User: The target is a bacterial thioredoxin. Where does this nanobody meet it?

Target: MKEQESATADNPLSKALKSKRPVLADFGRGTCIPCKMMQPILEKLQKEYAGKAEVLIIDVGEYAALARKYKIMMIPTQIFFDPSGKEVYRHQGFMPEQDIIAQLKKMGVE

Starting nanobody: QVQLVESGGGLVQPGRSLRLSCAASGYDFEFYWMAWYRQAPGKQRELVASILVDDVTDYADSVKGRFTISRDNGKNTVYLQMNSLKPEDTAVYYCNVKNSDYWGQGTQVTVSS

Here is the predicted structure of the unmutated complex.
């Protein structure tokens, strides 16, 4: 039987997807070294893209059901969603800031 | 090239224990979600347990409290400790990089008197 888990309930990603803005969701864990390297980049971009894109840091321990729903294979993983809530791109491993900015520009975010 | 090699299966009596091992190679094992699945004759393959990091684990309800998944990143190995085995645990057990097409060949576990 396919399990419809609480990942479809209220969570940070489902809330962000309702915003009708592009969303970047980073799936990671604070004990993971490349995930730690992502955190200052994502916090900076959260501030810089406020009102233009949702930038989320999702802990896979806290939100394991969500990581299962989006079929995370390794951490960190970054998933980009367009304003309609559709996944348009994902990257596995550390993603440099300039690459994140480039992807957001491809999605129409300045 | 990714390789997953299971070992530790066998024929055991009910109530006994087995420890399965999965030796992994060909990728950065430490950061990947690893899983054990099983498939009994005439049934679909089902998730038994998974582990991403030591404190992010999942278990099928049927094995909670009896089975323990663990990993040794220094040896690139995932373990499944199976205690209090029952006949319904009889299956081929597969190691898998979760959410991927990478599977081991499987190891048979048979629990029978």
């Amino acid at each position: 039987m396919k399990e419809q888990e609480s990942a479809t309930a209220d969570n940070p990603l489902s809330k962000a997807l309702k915003s009708k803005r592009p969303v970047l969701a980073d799936f990671g864990r604070g004990t993971c070294i490349p995930c730690k390297m992502m955190q200052p980049i994502l916090e900076k971009l959260q501030k810089e893209y406020a009102g233009k894109a949702e930038v989320l840091i999702i802990d896979v321990g806290e939100y394991a059901a969500l990581a299962r729903k989006y079929k995370i294979m390794m951490i960190p993983t970054q998933i980009f969603f367009d304003p309609s809530g559709k996944e348009v791109y994902r990257h596995q491993g550390f993603m440099p800031e300039q690459d994140i900015i480039a992807q957001l520009k491809k999605m129409g975010v300045e | 090239q990714v390789q997953l090699v299971e070992s530790g299966g066998g024929l055991v009596q009910p109530g006994r224990s087995l420890r399965l091992s999965c030796a992994a190679s060909g990728y950065d094992f430490e950061f990947y979600w690893m899983a054990w699945y099983r498939q009994a004759p005439g049934k679909q393959r089902e998730l038994v347990a998974s582990i991403l990091v030591d404190d992010v684990t999942d278990y099928a309800d049927s094995v909670k409290g009896r089975f323990t998944i663990s990993r040794d990143n220094g040896k690139n190995t995932v373990y499944l400790q199976m205690n209090s085995l029952k006949p319904e645990d009889t299956a081929v057990y597969y190691c898998n990089v979760k959410n991927s097409d990478y599977w081991g060949q499987g190891t048979q576990v048979t629990v029978s008197s």

Model: All structures and binding effects here are computed, not measured. Numbering runs sequentially along each chain, not by an antibody scheme.

The site is mostly loops. The binder's Phe31 and Trp33, in CDR1, form backbone hydrogen bonds with target Ile75 and Met73. In CDR2, Asp55 and Asp58 form salt bridges with target Arg29 and Arg68. In CDR3, Asn99 touches target Lys71 and hydrogen-bonds to the backbone of target Ile72.

User: Is binding unchanged with glycine in place of the binder's Asp55, tyrosine in place of Asp58 and tyrosine in place of Asn99?

Model: No, predicted binding is far worse. No reliable pose emerges, though removing both acidic partners of the target's arginines is a plausible cause.

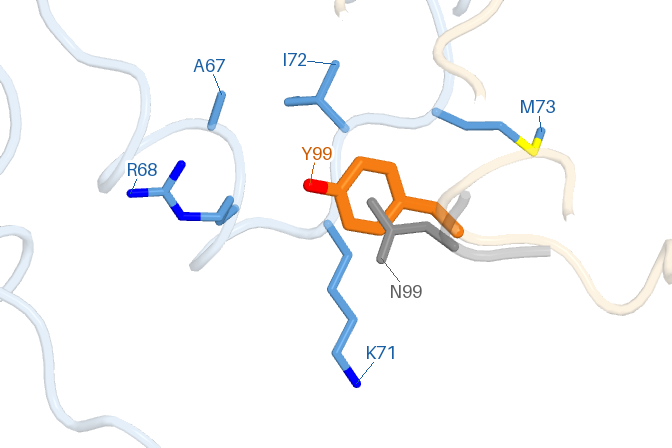
Tyrosine (orange) in place of Asn99 (gray), overlaid on the earlier pose, with target Lys71, Ile72 and Met73 (blue). Only one of the repeated predictions is pictured each time, with dashes for its possible hydrogen bonds; the text goes by what most predictions agree on, which may be fewer bonds.

User: Do phenylalanine in place of Tyr32, arginine in place of Val53 and glutamate in place of Asn99 make the binder less effective?

Model: Yes, it is predicted to be far less effective. Tyr32 lay against target Met73 and Met74, and Val53 grazed target Arg29. An arginine there might be repelled, but no dependable pose confirms this.

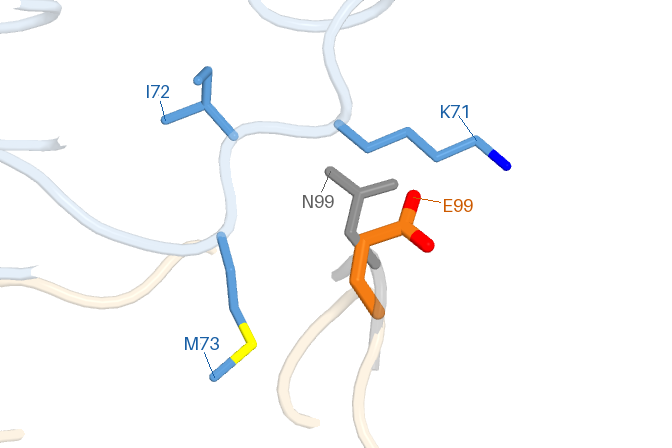
Glutamate in place of Asn99, with target Lys71, Ile72 and Met73.

User: Does it attach better with aspartate in place of Phe31 and isoleucine in place of Val56?

Model: No, modelled attachment is far weaker. Ile56 rests against target Arg29 and Gly61, but position 31 keeps only its backbone bond, losing target Cys32 and Pro34. That nonpolar patch probably suits a ring better than a short acid.

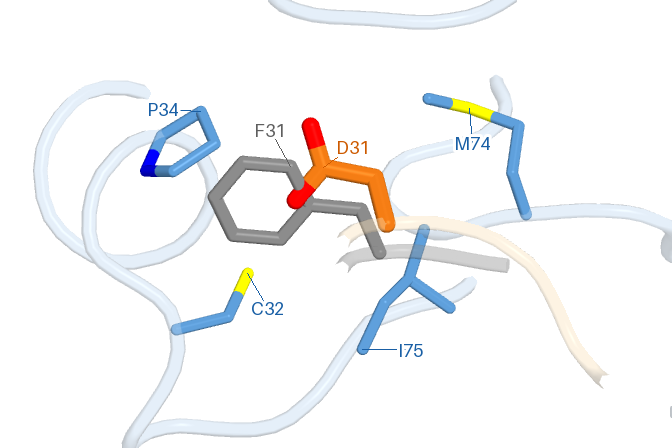
Aspartate in place of Phe31, with target Cys32, Pro34 and Ile75.

User: Is binding better with tyrosine in place of Phe31, arginine in place of Trp33 and leucine in place of Lys98?

Model: No, it is predicted to be far worse, with no trustworthy pose. Lys98 hardly reached the target, whereas Trp33 covered target Ala67, Arg68 and Ile72, where another positive charge may be unwelcome.

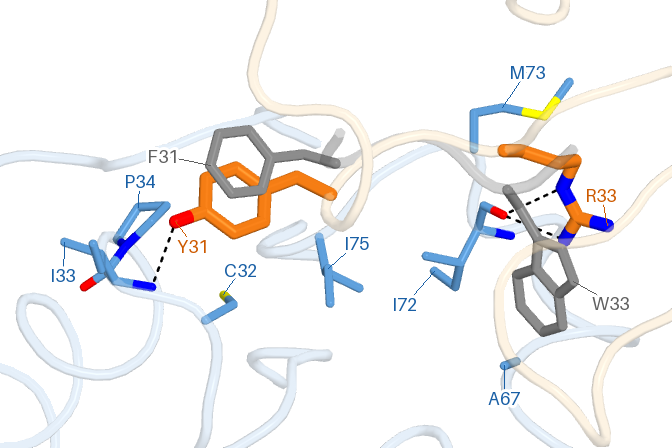
Tyrosine in place of Phe31 and arginine in place of Trp33, with target Pro34 and Ile72.

User: Do tyrosine in place of Phe31 and glutamate in place of Asp58 improve affinity?

Model: Yes, predicted affinity improves, making this the best design so far. Tyr31 keeps the old contacts and adds packing against target Ile75. The longer Glu58 lies along target Arg68 while preserving the salt bridge. Either could help, and both carry forward.

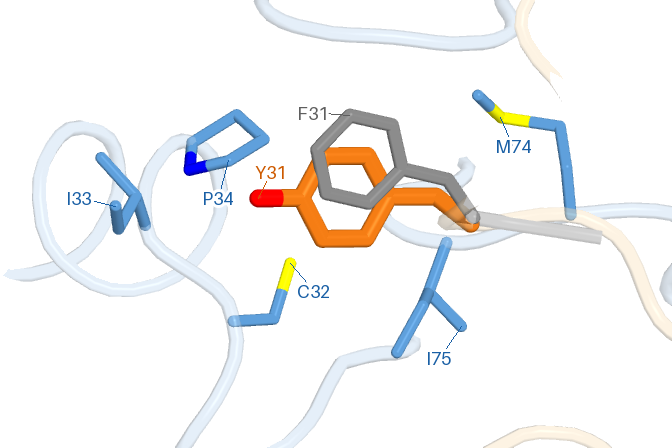
Tyrosine in place of Phe31, with target Cys32, Pro34 and Ile75.

User: How does it compare after adding histidine in place of Tyr32, phenylalanine in place of Trp33 and glutamate in place of Asp54?

Model: Computed binding is comparable, so these are not kept. His32 preserves contact with target Met73 and Met74. The smaller Phe33 trades target Ala67 and Arg68 for packing against Met73. Position 54 makes no lasting contact either way.

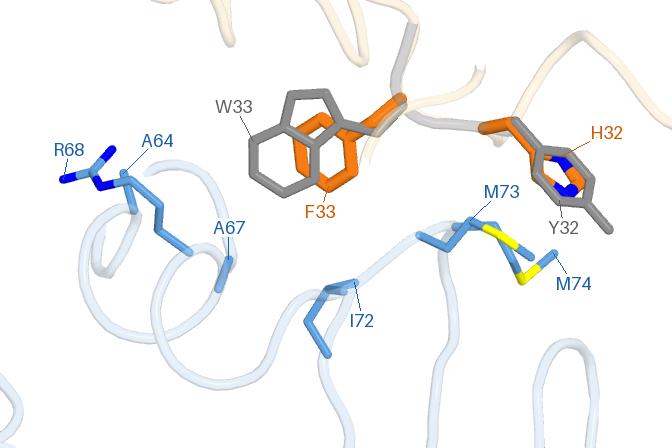
Phenylalanine in place of Trp33 and histidine in place of Tyr32, with target Ile72, Met73 and Met74.

User: With phenylalanine in place of Tyr31 and phenylalanine in place of Asp55, binding matches the best design so far. True or false?

Model: False; it is predicted to be worse. Position 31 loses its packing against target Ile75, and position 55 its salt bridge to target Arg29. Both losses may matter.

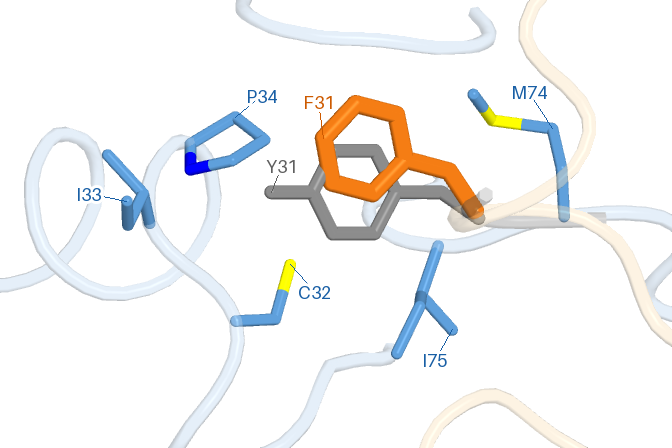
Phenylalanine in place of Tyr31, with target Cys32, Pro34 and Ile75.

User: Do tryptophan in place of Tyr31, leucine in place of Asp55 and glycine in place of Asn99 weaken binding?

Model: Yes, predicted binding is much weaker. Trp31 shifts its packing from target Ile75 to Ile33. Leu55 touches target Arg29 but cannot pair with its charge, and Gly99 loses hydrogen bonds to the target backbone at Lys71 and Ile72.

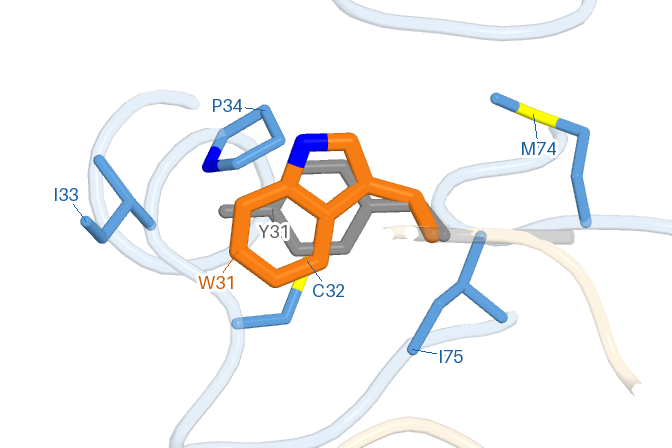
Tryptophan in place of Tyr31, with target Cys32, Ile33 and Pro34.

User: Does it attach better with aspartate in place of Lys98 and aspartate in place of Asn99?

Model: No, it is expected to attach less well. Asp98 gains a salt bridge to target Arg68, but Asp99 loses the bonds to the target backbone, probably because aspartate lacks asparagine's hydrogen-donating amide.

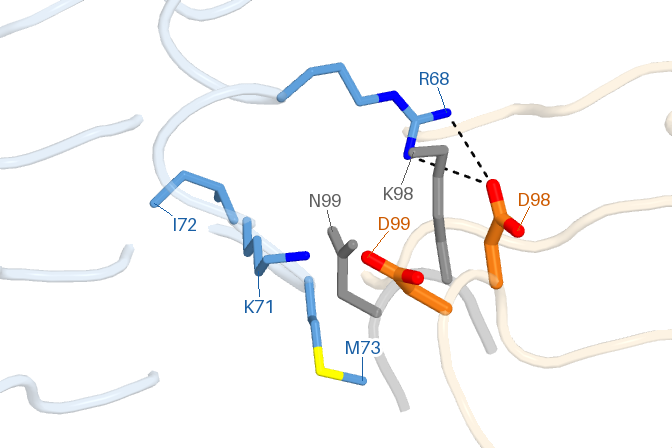
Aspartate in place of both Lys98 and Asn99, with target Arg68, Lys71 and Ile72.

User: Is binding better with arginine in place of Tyr31 and valine in place of Leu52?

Model: No, it is modelled as worse. Arg31 reaches target Met74 but stops packing against Cys32 and Ile75. The shorter Val52 keeps target Ile75 and loses Val60. Both seem to cover this nonpolar surface less well.

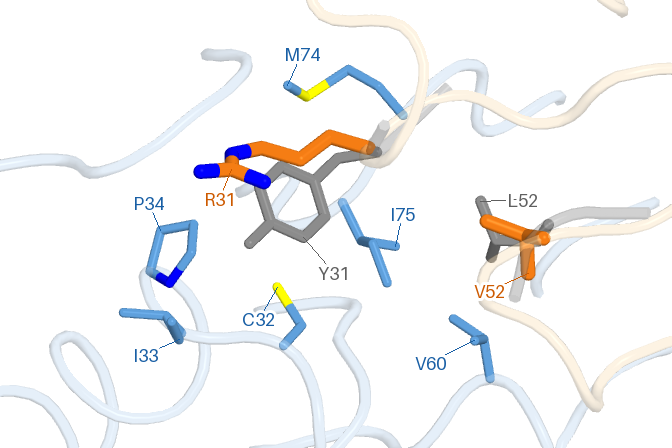
Arginine in place of Tyr31 and valine in place of Leu52, with target Pro34, Val60 and Ile75.

User: Do glycine in place of Tyr32, isoleucine in place of Val53 and arginine in place of Asn99 improve affinity?

Model: No, predicted affinity drops sharply. The pose is uncertain, but losing the ring against the target's methionines and the amide bonded to its backbone could both contribute.

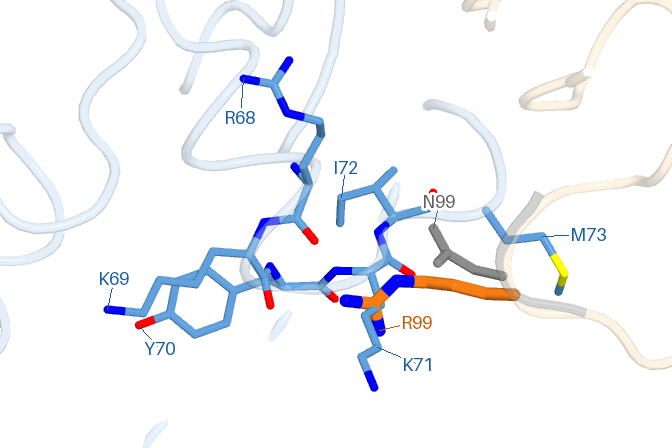
Arginine in place of Asn99, overlaid on the earlier pose, with target Lys71, Ile72 and Met73.

User: How does the variant with asparagine in place of Asp28, histidine in place of Tyr32 and phenylalanine in place of Trp33 compare?

Model: It is predicted to bind better and becomes the best design so far. His32 holds both target methionines, Phe33 meets target Ile72 and Met73, and binder Ser100 gains contact with Met73. The same rings brought no gain alongside Glu54, and position 28 has no stable contact, so the contacts leave the improvement largely unexplained.

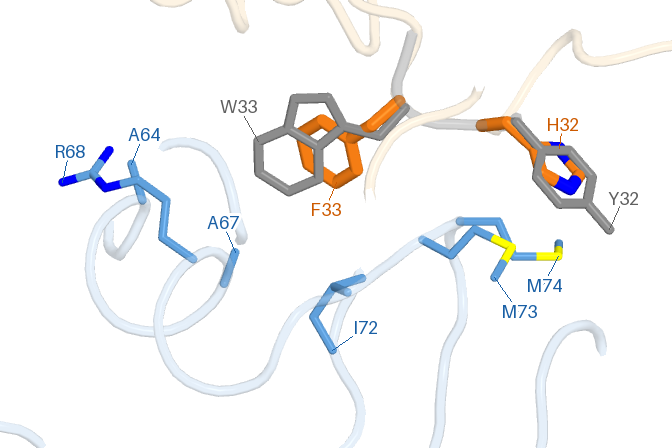
Phenylalanine in place of Trp33 and histidine in place of Tyr32, with target Ile72, Met73 and Met74.

User: Is binding about equal with tyrosine in place of Phe33, threonine in place of Asp55 and proline in place of Ser100?

Model: No, computed binding is worse. Tyr33 loses target Ile72, neutral Thr55 only brushes target Arg29, and Pro100 leaves target Met73. Any of these might be responsible.

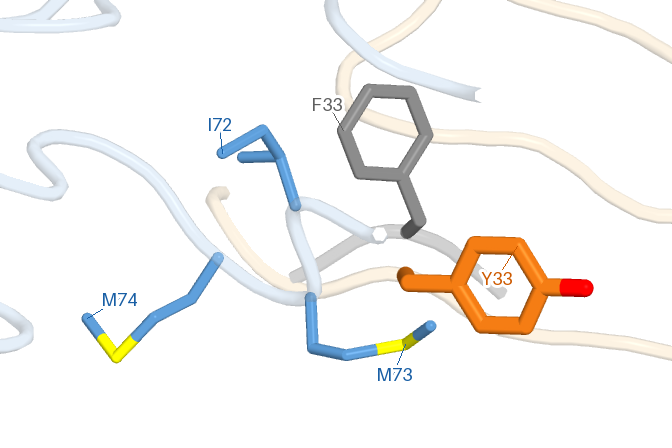
Tyrosine in place of Phe33, with target Ile72, Met73 and Met74.

User: Do leucine in place of His32, glutamine in place of Asp55 and tyrosine in place of Ser100 make it less effective?

Model: Yes, far less, according to the prediction. Tyr100 still touches target Met73, but Leu32 retains only target Met74, and Gln55 gives up the salt bridge. A ring at 32 and a charge at 55 appear preferable.

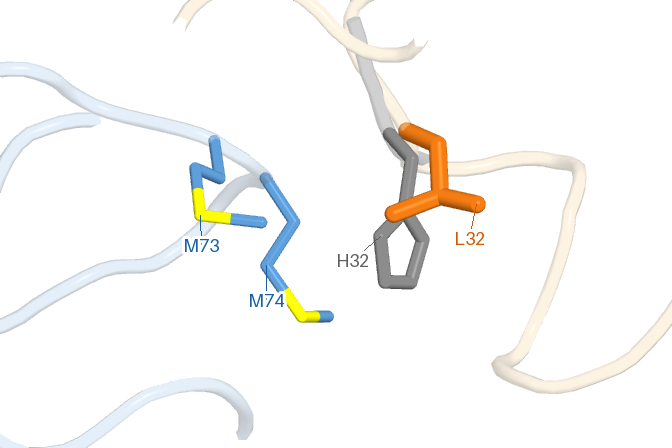
Leucine in place of His32, with target Met73 and Met74.

User: Does it attach better with histidine in place of Tyr31, glutamine in place of Glu58 and tyrosine in place of Ser100?

Model: No, modelled attachment is far weaker. His31 packs like tyrosine but lacks the hydrogen bond Tyr31 makes to the backbone of target Ile33 in the best design so far. Gln58 touches target Arg68 without a salt bridge, and Tyr100 loses target Met73.

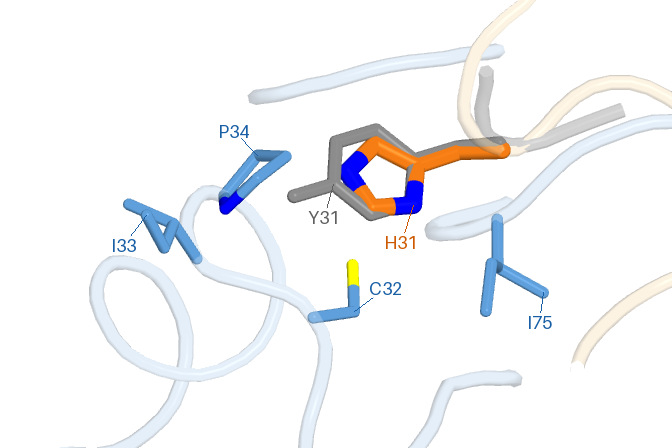
Histidine in place of Tyr31, with target Cys32, Ile33, Pro34 and Ile75.

User: Is binding better with arginine in place of Glu30, threonine in place of Val53 and isoleucine in place of Thr57?

Model: Yes, predicted binding is better, and all three are kept. The contacts offer no clear reason: positions 30 and 57 make no lasting contact, and 53 still grazes target Arg29. Elsewhere, Phe33 shifts its packing from target Met73 to Val60, and Tyr31 loses its bond to target Ile33.

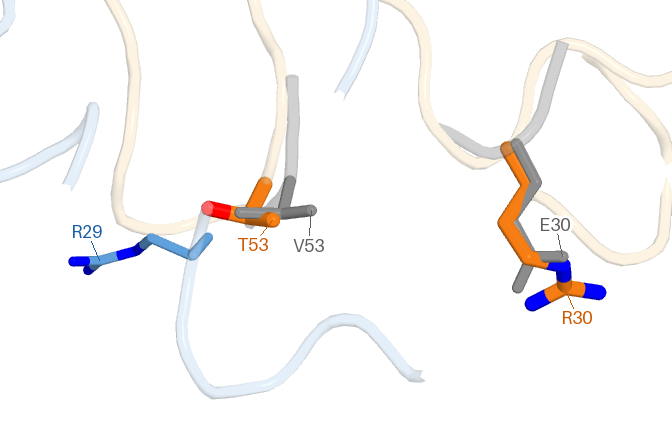
Threonine in place of Val53 and arginine in place of Glu30, with target Arg29.

User: Which design is best overall?

Model: That last variant, predicted to bind far better than the start. It carries Asn28, Arg30, Tyr31, His32, Phe33, Thr53, Ile57 and Glu58.

Final sequence: QVQLVESGGGLVQPGRSLRLSCAASGYNFRYHFMAWYRQAPGKQRELVASILTDDVIEYADSVKGRFTISRDNGKNTVYLQMNSLKPEDTAVYYCNVKNSDYWGQGTQVTVSS

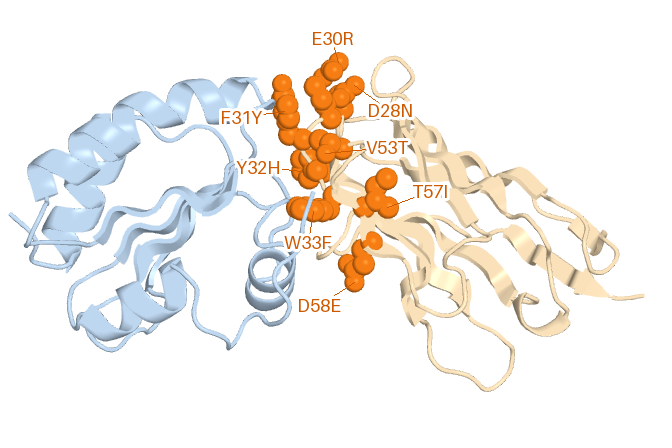
The final complex, with the target pale blue, the binder pale orange and side chains that differ from the start as orange spheres.

User: What does this target want from a binder?

Model: The predictions favor three rings in CDR1: Tyr31 against target Cys32, Pro34 and Ile75; histidine or tyrosine at 32 against the target's methionines; and phenylalanine or tryptophan at 33 beside target Ile72. Backbone bonds to target Met73 and Ile75 anchor this loop.

Around it, they favor acids at 55 and 58 for target Arg29 and Arg68, leucine at 52 against target Ile75, asparagine at 99 to bond with the target backbone, and serine at 100 beside target Met73.

They disfavor charges at 31 or 33, losing the ring at 32, neutralizing either acid and replacing Asn99. Because every variant combines substitutions, each of these preferences is an inference.